# Nanobody substitutions against a DNA-packaging protein

The target, a DNA-packaging protein: MAETSNIDKIIADLGANYKDDKEVLSEILEEVSSIASDISNRQKEDIKLFPYIKKATKAIYLSRGAEGLTNRNEGSISTSFEDIIEKLRNDIIKSGLRRIK

The starting nanobody, numbered sequentially along its chain: EVQLVESGGGLVQPGGSLRLSCTTSTSSFSRYLMGWYRQAPGKQRELVASILYSGITKYADSMKGRFTISRDNARNTVFLEMNNLTTEDTAVYYCNAKRYTGLGGVLNYWGQGTQVTVSS

The predicted pose of the binder on its target:
């Protein structure tokens, strides 16, 4: 239930043109959710994590080197998965969402 | 604790190919961002390719098309296939595993590296 709703929110945020990538986005979403759970010590379905999970999921998806869109083209300087996940980590910590183990 | 063991380096002529392997010791292989980095003499270590547990990959721009990262999750192994090698590819290649945590920070593990030398 919640995963389906979360993926639909991501697709809505990206735009209808990305509807055909739902399966890929869902795989990324699941993995990013697990990473966010590790960072926060919360369940990966915790709704408080979703804004950060969504942002990182979109960033990973857009950084894959998927072509076909000539929007900002080569824009981003730091497009590695490492940079994206580090930002996710910092955002979660800065937002006070980390639970003490 | 994670141990990473690289193999597959060596001496190869220009235009040649090599396949690097990295086997990990962790039972939590799915929790790690895996990647290959390289460091040539006098240069900074640079990312070559990264791979998520789901198999989604990202390559440094200069290496797309010649290098292929892949993984075998059943054997806790990550590979780097390198084709059409040139002398510019001469470097020590490092396997990397990162796990992002809150309190403990980023757990960052490196192998000892495997030398790749491209020389005629």
């Amino acid at each position: 239930m919640a995963e389906t709703s979360n993926i639909d929110k991501i697709i809505a945020d990206l735009g209808a043109n990305y509807k055909d990538d739902k399966e890929v986005l869902s795989e990324i979403l699941e993995e990013v959710s697990s990473i966010a759970s590790d960072i926060s010590n919360r369940q990966k379905e915790d709704i408080k994590l979703f804004p950060y999970i969504k942002k990182a999921t979109k960033a990973i998806y857009l950084s894959r080197g998927a072509e076909g869109l000539t929007n900002r083209n080569e824009g981003s300087i730091s497009t590695s998965f490492e940079d994206i996940i580090e930002k996710l980590r910092n955002d979660i910590i800065k937002s006070g969402l980390r639970r003490i183990k | 604790e994670v141990q990473l063991v690289e193999s597959g380096g060596g001496l190869v002529q220009p235009g040649g190919s090599l396949r690097l392997s990295c086997t990990t010791s962790t039972s939590s292989f799915s929790r790690y961002l895996m990647g290959w980095y390289r460091q040539a003499p006098g240069k900074q270590r640079e990312l070559v390719a990264s791979i998520l547990y789901s198999g989604i990959t990202k390559y440094a721009d200069s290496m797309k098309g010649r290098f292929t990262i892949s993984r075998d999750n059943a054997r806790n192994t990550v590979f780097l296939e390198m084709n059409n090698l040139t002398t510019e590819d001469t470097a020590v290649y490092y396997c990397n595993a990162k796990r992002y945590t809150g309190l403990g920070g980023v757990l960052n593990y490196w192998g000892q590296g495997t030398q790749v030398t491209v020389s005629s």

All structures and outcomes here come from computer models, and none has been measured in an experiment.

Mutant 1. S54N with Y100K in the binder: likely a far poorer binder than the starting design. Beforehand, S54 in CDR2 hydrogen-bonds to the target's E31, and Y100 in CDR3 lies against the target's I39, I85, E86 and R89. The mutant has no reliable placement on the target. Lysine may be a poor stand-in for a ring among isoleucines, especially with an arginine nearby, though either substitution could be responsible. The start remains the working design.

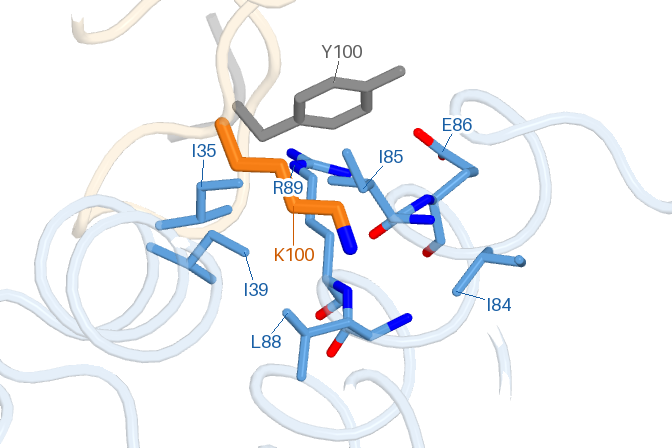
Y100K overlaid on the starting pose near target I39, I85, E86 and R89, with the old side chain gray, the new one orange and target residues blue. Only one of the repeated predictions is pictured each time, with dashes for its possible hydrogen bonds; the text follows the consensus of the predictions, so the two can differ.

Mutant 2. For the L52A and Y53R variant, binding to the target probably deteriorates sharply. In CDR2, L52 rests on the target's E31 and F81, while Y53 bonds to E31 through the backbone. With both replaced, the model cannot settle on a pose. Alanine plausibly leaves a gap beside F81, and a potential charge pairing between arginine and E31 does not rescue the design. Neither substitution is kept.

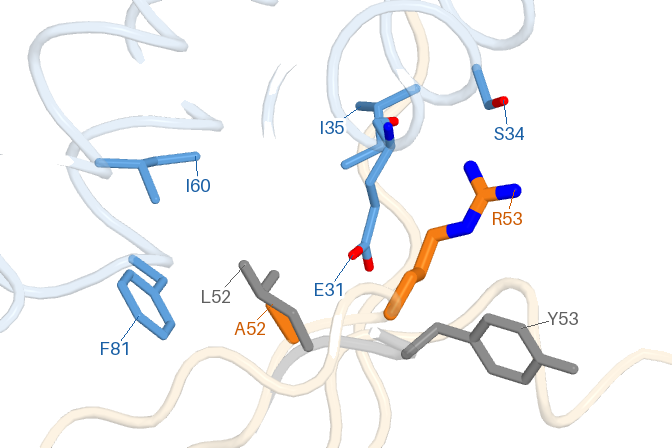
L52A and Y53R overlaid on the earlier pose, with target E31, I35 and F81.

Mutant 3. Under K58Q and L103A, predicted affinity for the target goes up. K58 in CDR2 leans on the target's S63 and F81. Glutamine instead hydrogen-bonds to the backbone of T79 and F81 and sits against S80 and F81. An amide can both donate and accept hydrogen bonds, which suits an exposed stretch of backbone. In CDR3, shortening L103 gives up most of its contact with the target's R98. The new bonds are the likelier source of the gain, although the pair is not separated. Both substitutions enter the working design.

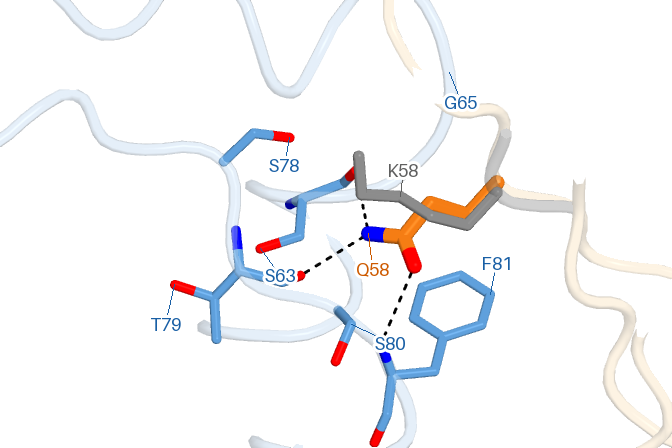
K58Q with target S63, T79, S80 and F81.

Mutant 4. R31K with T101P in the binder: likely a poorer binder than the working design. R31 in CDR1 forms a salt bridge with the target's D38, which lysine only grazes. In CDR3, proline lacks the backbone bond that T101 makes to the target's R89. The binder's R99 also loses its bridge to D38, and G102 switches its backbone partner from the target's I39 to D38. Proline may be reshaping the loop, and keeping a positive charge at 31 does not keep the bridge. Both are discarded.

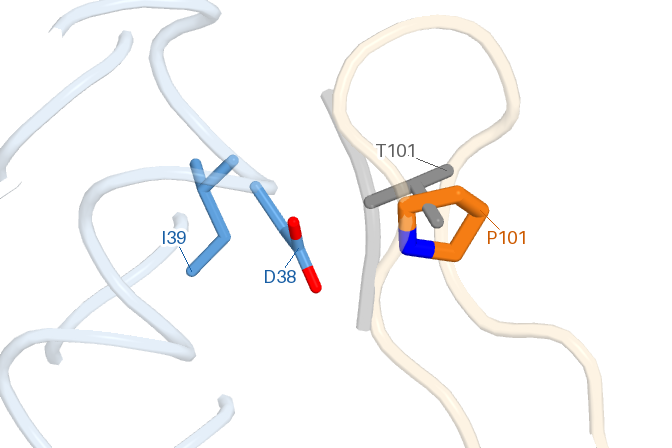
T101P with target D38 and I39.

Mutant 5. For the S54L and Y100F variant, binding to the target probably improves. Leucine gives up serine's side-chain bond to the target's E31 but keeps the backbone bond and settles against E30 and E31. Glutamates have carbon stems that a nonpolar side chain can cover. The binder's G55 and I56 gain backbone bonds to E31, and Y53 now meets the target's I35. Phenylalanine at 100 keeps the target's I85, E86 and R89 while trading I39 for E82. Better seating of either loop could explain the result, and both substitutions are carried forward.

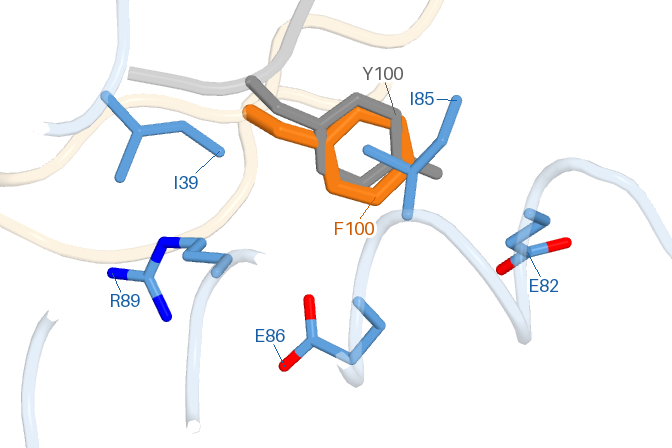
Y100F with target I39, E82, I85, E86 and R89.

Mutant 6. Under Y53V and F100Y, affinity is predicted to fall steeply. Valine preserves the backbone bond to the target's E31 but loses the contact with I35. The restored tyrosine at 100 shifts from the target's E82 back to I39. Elsewhere, the binder's L33 comes away from F81 and E82, and L52 from I60, suggesting a wider loosening of the interface. Tyrosine supports a pose in the starting design, so its hydroxyl may not be the whole story. The working design is unchanged.

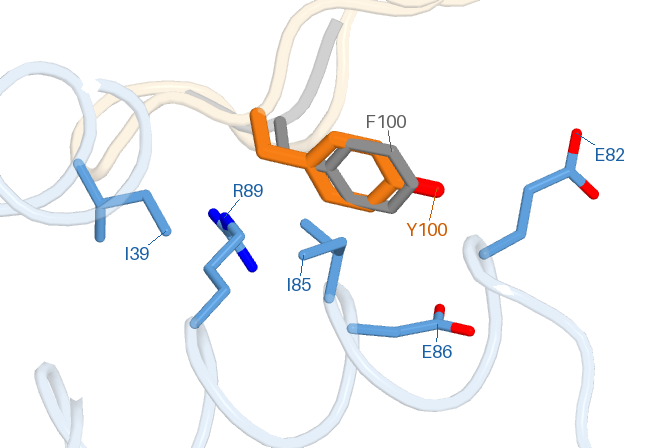
F100Y with target I39, E82, I85, E86 and R89.

Mutant 7. T57I with G104R in the binder: likely a weaker binder than the working design. T57 in CDR2 makes a backbone bond to the target's R64, whereas isoleucine only brushes R64 and F81. G104 in CDR3 has no lasting contact, and arginine there just reaches the target's R89, a like charge. The binder's Q58 also loses a bond to S63, and F100 slips off R89. The extra bulk appears to disturb neighbors while adding little, and neither substitution stays.

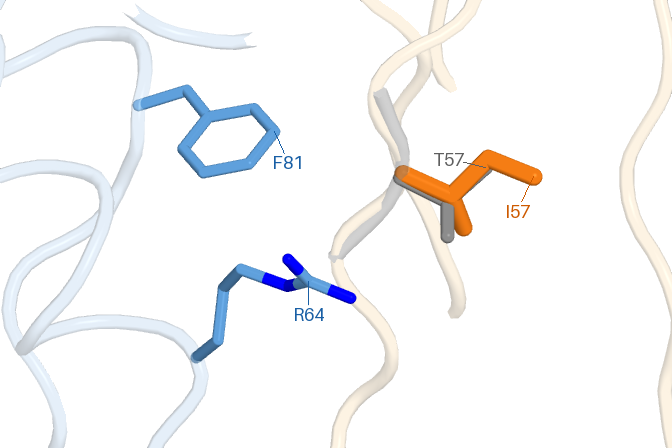
T57I with target R64 and F81.

Mutant 8. For the F100L and G102T variant, binding probably deteriorates badly. F100 lies across the target's E82, I85, E86 and R89, while G102 sits lightly against I39, R89, I93 and R98. No dependable pose emerges for the mutant. Leucine is hydrophobic but lacks the broad face of a ring, and threonine may not fit a turn that glycine adopts easily. The pair is dropped.

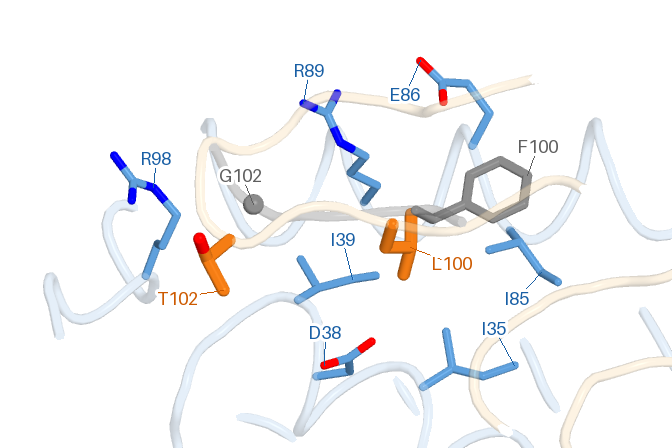
F100L and G102T overlaid on the earlier pose, with target I39, I85, E86, R89 and R98.

Mutant 9. Under L52E and I56T, modelled affinity drops a long way. L52 contacts the target's E31, I60 and F81, and I56 contacts I28, E31, R64 and F81. The mutant's position on the target is uncertain. Both substitutions bring polar groups into a largely greasy patch, and glutamate would also face the negative charge of E31, so either could be costly. Neither is retained.

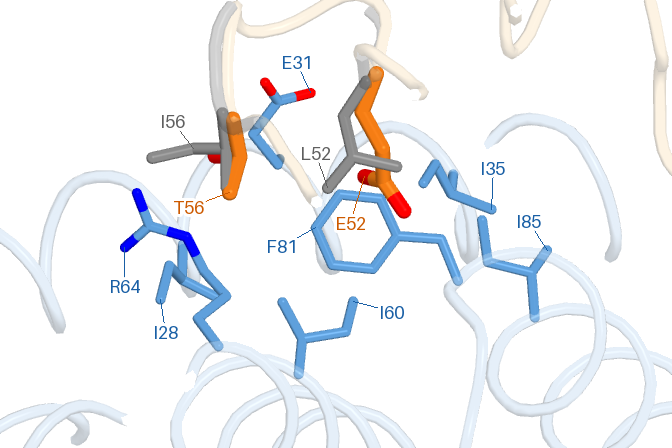
L52E and I56T overlaid on the earlier pose, with target I28, E31, I60, R64 and F81.

Mutant 10. Y53P with I56L in the binder: likely a better binder than the working design. Proline gives up the backbone bond from position 53 to the target's E31 but stays against I35. Leucine at 56 keeps I28, F81 and its backbone bond to E31, and reaches E27 in place of R64. The binder's L52 loses the target's I60, and Q58 its bond to S63. The contacts alone do not explain the gain; proline may stiffen CDR2 in a useful shape, or leucine may fit more comfortably. Both join the working design.

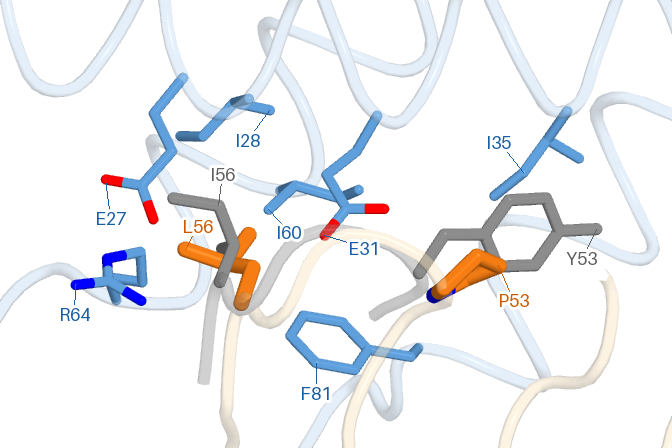
Y53P and I56L with target E27, I28, E31, I35, R64 and F81.

Mutant 11. For the T57Y and Q58L variant, binding to the target probably weakens. Tyrosine loses the backbone bond from 57 to the target's R64 and makes only glancing contact with F81. Leucine at 58 still rests on F81 but cannot reproduce glutamine's bonds to the backbone of T79 and F81. This edge of the site seems to reward hydrogen bonding over added hydrophobic surface. T57 and Q58 stay.

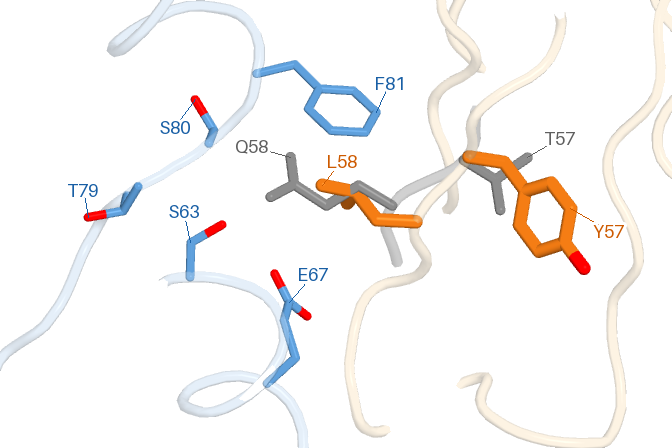
T57Y and Q58L with target T79, S80 and F81.

Mutant 12. Under S50M and F100L, expected affinity goes down sharply. S50 in CDR2 only skims the target's F81, while F100 covers E82, I85, E86 and R89. The model finds no trustworthy pose for the mutant. Methionine may crowd F81, but leucine at 100 has now fared this way with different partners, strengthening the suspicion that the ring matters. Both substitutions are set aside.

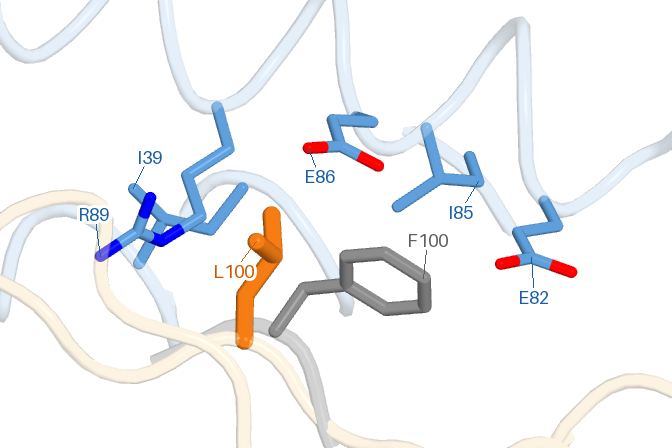
F100L overlaid on the earlier pose, with target E82, I85, E86 and R89.

Mutant 13. P53R with V106W in the binder: likely a much poorer binder than the working design. Arginine abandons proline's contact with the target's I35 and hardly engages E31 or S34. In CDR3, tryptophan leaves V106's partner, the target's R89, to lie against E82 and I85 and hydrogen-bond to E86. The binder's G102 and A103 gain contacts too, but L56 loses its hold on the target's E27 and E31. The additions in CDR3 apparently cannot offset an unseated CDR2, and the pair is not adopted.

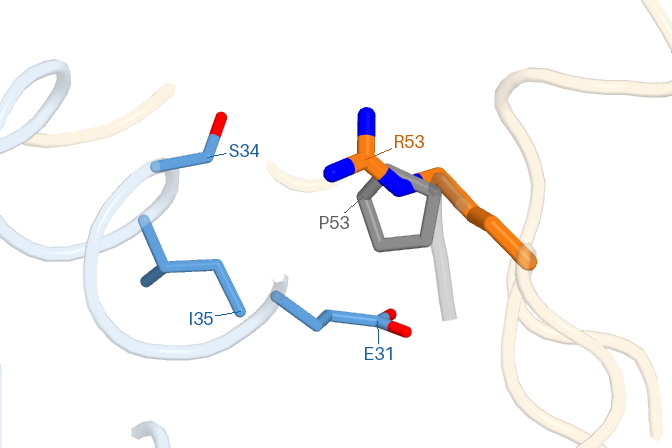
P53R with target E31, S34 and I35.

Mutant 14. For the L33R and P53Y variant, binding probably deteriorates greatly. L33 in CDR1 normally sits on the target's F81 and E82. Arginine instead forms a salt bridge with E27, and the nanobody takes a different pose, in which Y53 bonds to E31 through the backbone and no longer supplies proline's contact with I35. Since earlier working designs carry Y53, the long, charged residue at 33 is the stronger suspect. Neither is kept.

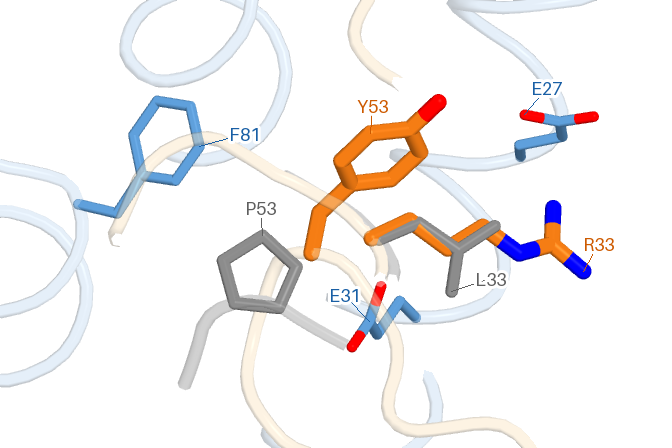
L33R and P53Y with target E27, E31 and F81, with the earlier binder overlaid on the mutant's pose.

Mutant 15. Under L33Q and R99S, predicted affinity holds about steady. Glutamine only lightly meets the target's F81, E82 and I85, and serine gives up R99's salt bridge with D38. The binder's F100 loses E86 and R89, and T101 its bond to R89. In exchange, the binder's L52 gains the target's I35 and I85, and L54 gains S34. New CDR2 packing may balance the losses, so the R99 bridge looks dispensable in this setting. With no clear gain, the working design stays as it is.

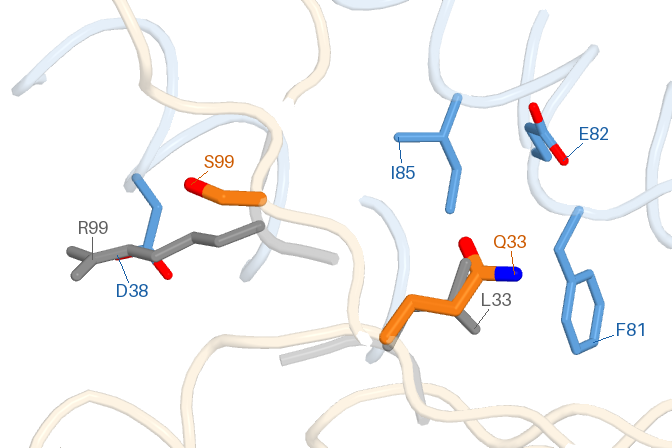
L33Q and R99S with target D38, F81, E82 and I85.

Mutant 16. L33A with T101S in the binder: likely a far weaker binder than the working design. L33 covers the target's F81 and E82, and T101 makes a backbone bond to R89. With both trimmed, no convincing pose remains. Given the tolerance for glutamine at 33, alanine may simply be too small, though losing threonine's branch could also loosen CDR3. Both are left behind.

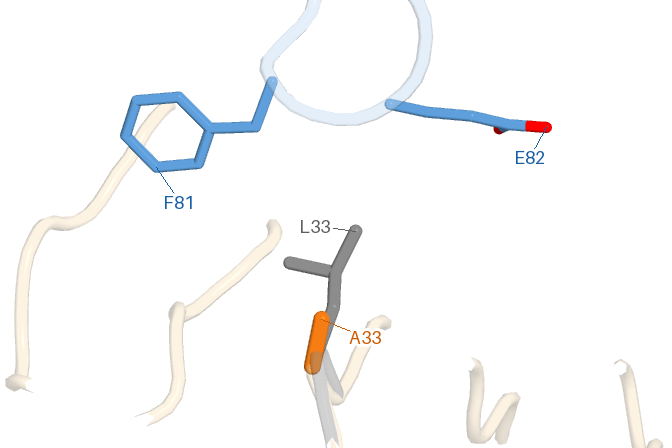
L33A overlaid on the earlier pose, with target F81 and E82.

Mutant 17. For the L54N and G104W variant, binding probably deteriorates severely. L54 lies on the target's E30 and E31 with a backbone bond to E31, while G104 is only in passing contact with R89. The mutant cannot be placed reliably. Asparagine at 54 also accompanies the lost pose in mutant 1, but serine is tolerated there, so polarity alone is no explanation. Tryptophan could equally be too bulky for CDR3. Neither substitution goes forward.

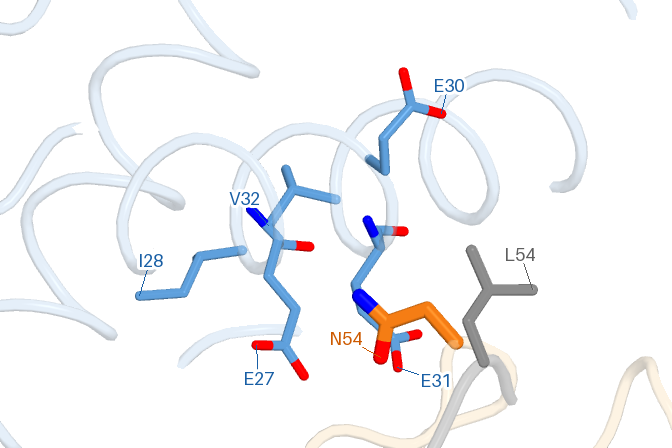
L54N overlaid on the earlier pose, with target E27, E30 and E31.

Mutant 18. Under L52K and T101D, computed affinity falls a long way. L52 packs against the target's E31 and F81, and T101 bonds to R89 through the backbone. Lysine and aspartate might seem to complement E31 and R89, yet the mutant has no well-defined pose. Burying a charge beside F81 may cost more than any pairing returns, although aspartate could share the blame. The working design keeps L52 and T101.

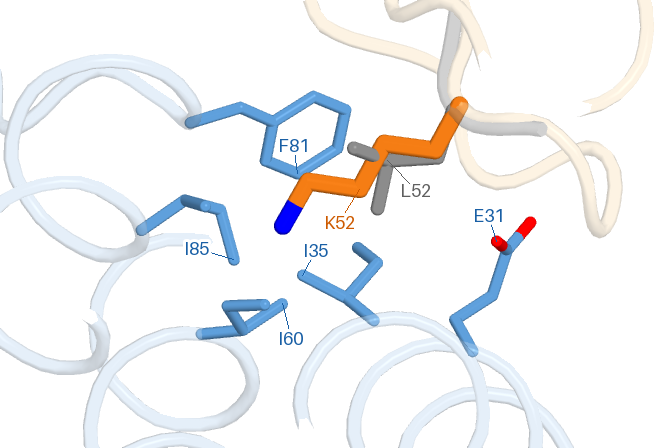
L52K overlaid on the earlier pose, with target E31, I35, I60 and F81.

The best design overall is mutant 10, which carries Y53P, S54L, I56L, K58Q, Y100F and L103A. It has a confidently modelled interface and is predicted to bind far better than the start.

Its sequence: EVQLVESGGGLVQPGGSLRLSCTTSTSSFSRYLMGWYRQAPGKQRELVASILPLGLTQYADSMKGRFTISRDNARNTVFLEMNNLTTEDTAVYYCNAKRFTGAGGVLNYWGQGTQVTVSS

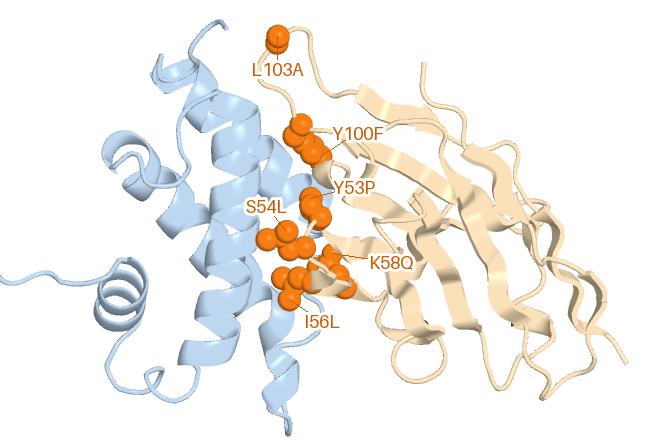
The final complex, with the target pale blue, the binder pale orange and the side chains that differ from the start as orange spheres.

What does this target want from a binder? Substitutions always come in pairs here, so each preference is an inference. The predictions favor nonpolar cover around the target's F81 and along the helix bearing I28, E31 and I35, supplied by binder leucines at 52, 54 and 56 and proline at 53. The CDR2 backbone should stay free to hydrogen-bond to the target's E31. Binder position 33 suits a medium-sized, uncharged side chain, with glutamine tolerated in place of leucine. At 100 the predictions favor an aromatic ring, preferably phenylalanine, over the target's I85 and its neighbors.

Around that core they favor well-placed polar contacts: binder Q58 to the backbone of the target's T79 and F81, T57 to R64, T101 to R89, and R31 to D38. The best design also pairs its Y37 and K98 with the target's E82, and its K64 with E67, though these positions go untested. The binder's R99 and a large side chain at 103 appear less important.

The predictions argue against shrinking or charging binder positions 33 and 52, against arginine at 53 or asparagine at 54, against removing the ring at 100, and against adding bulk at 57 or at glycines 102 and 104. Throughout, preserving the packing and loop shapes fares better in the models than placing a new charge opposite a charged target residue.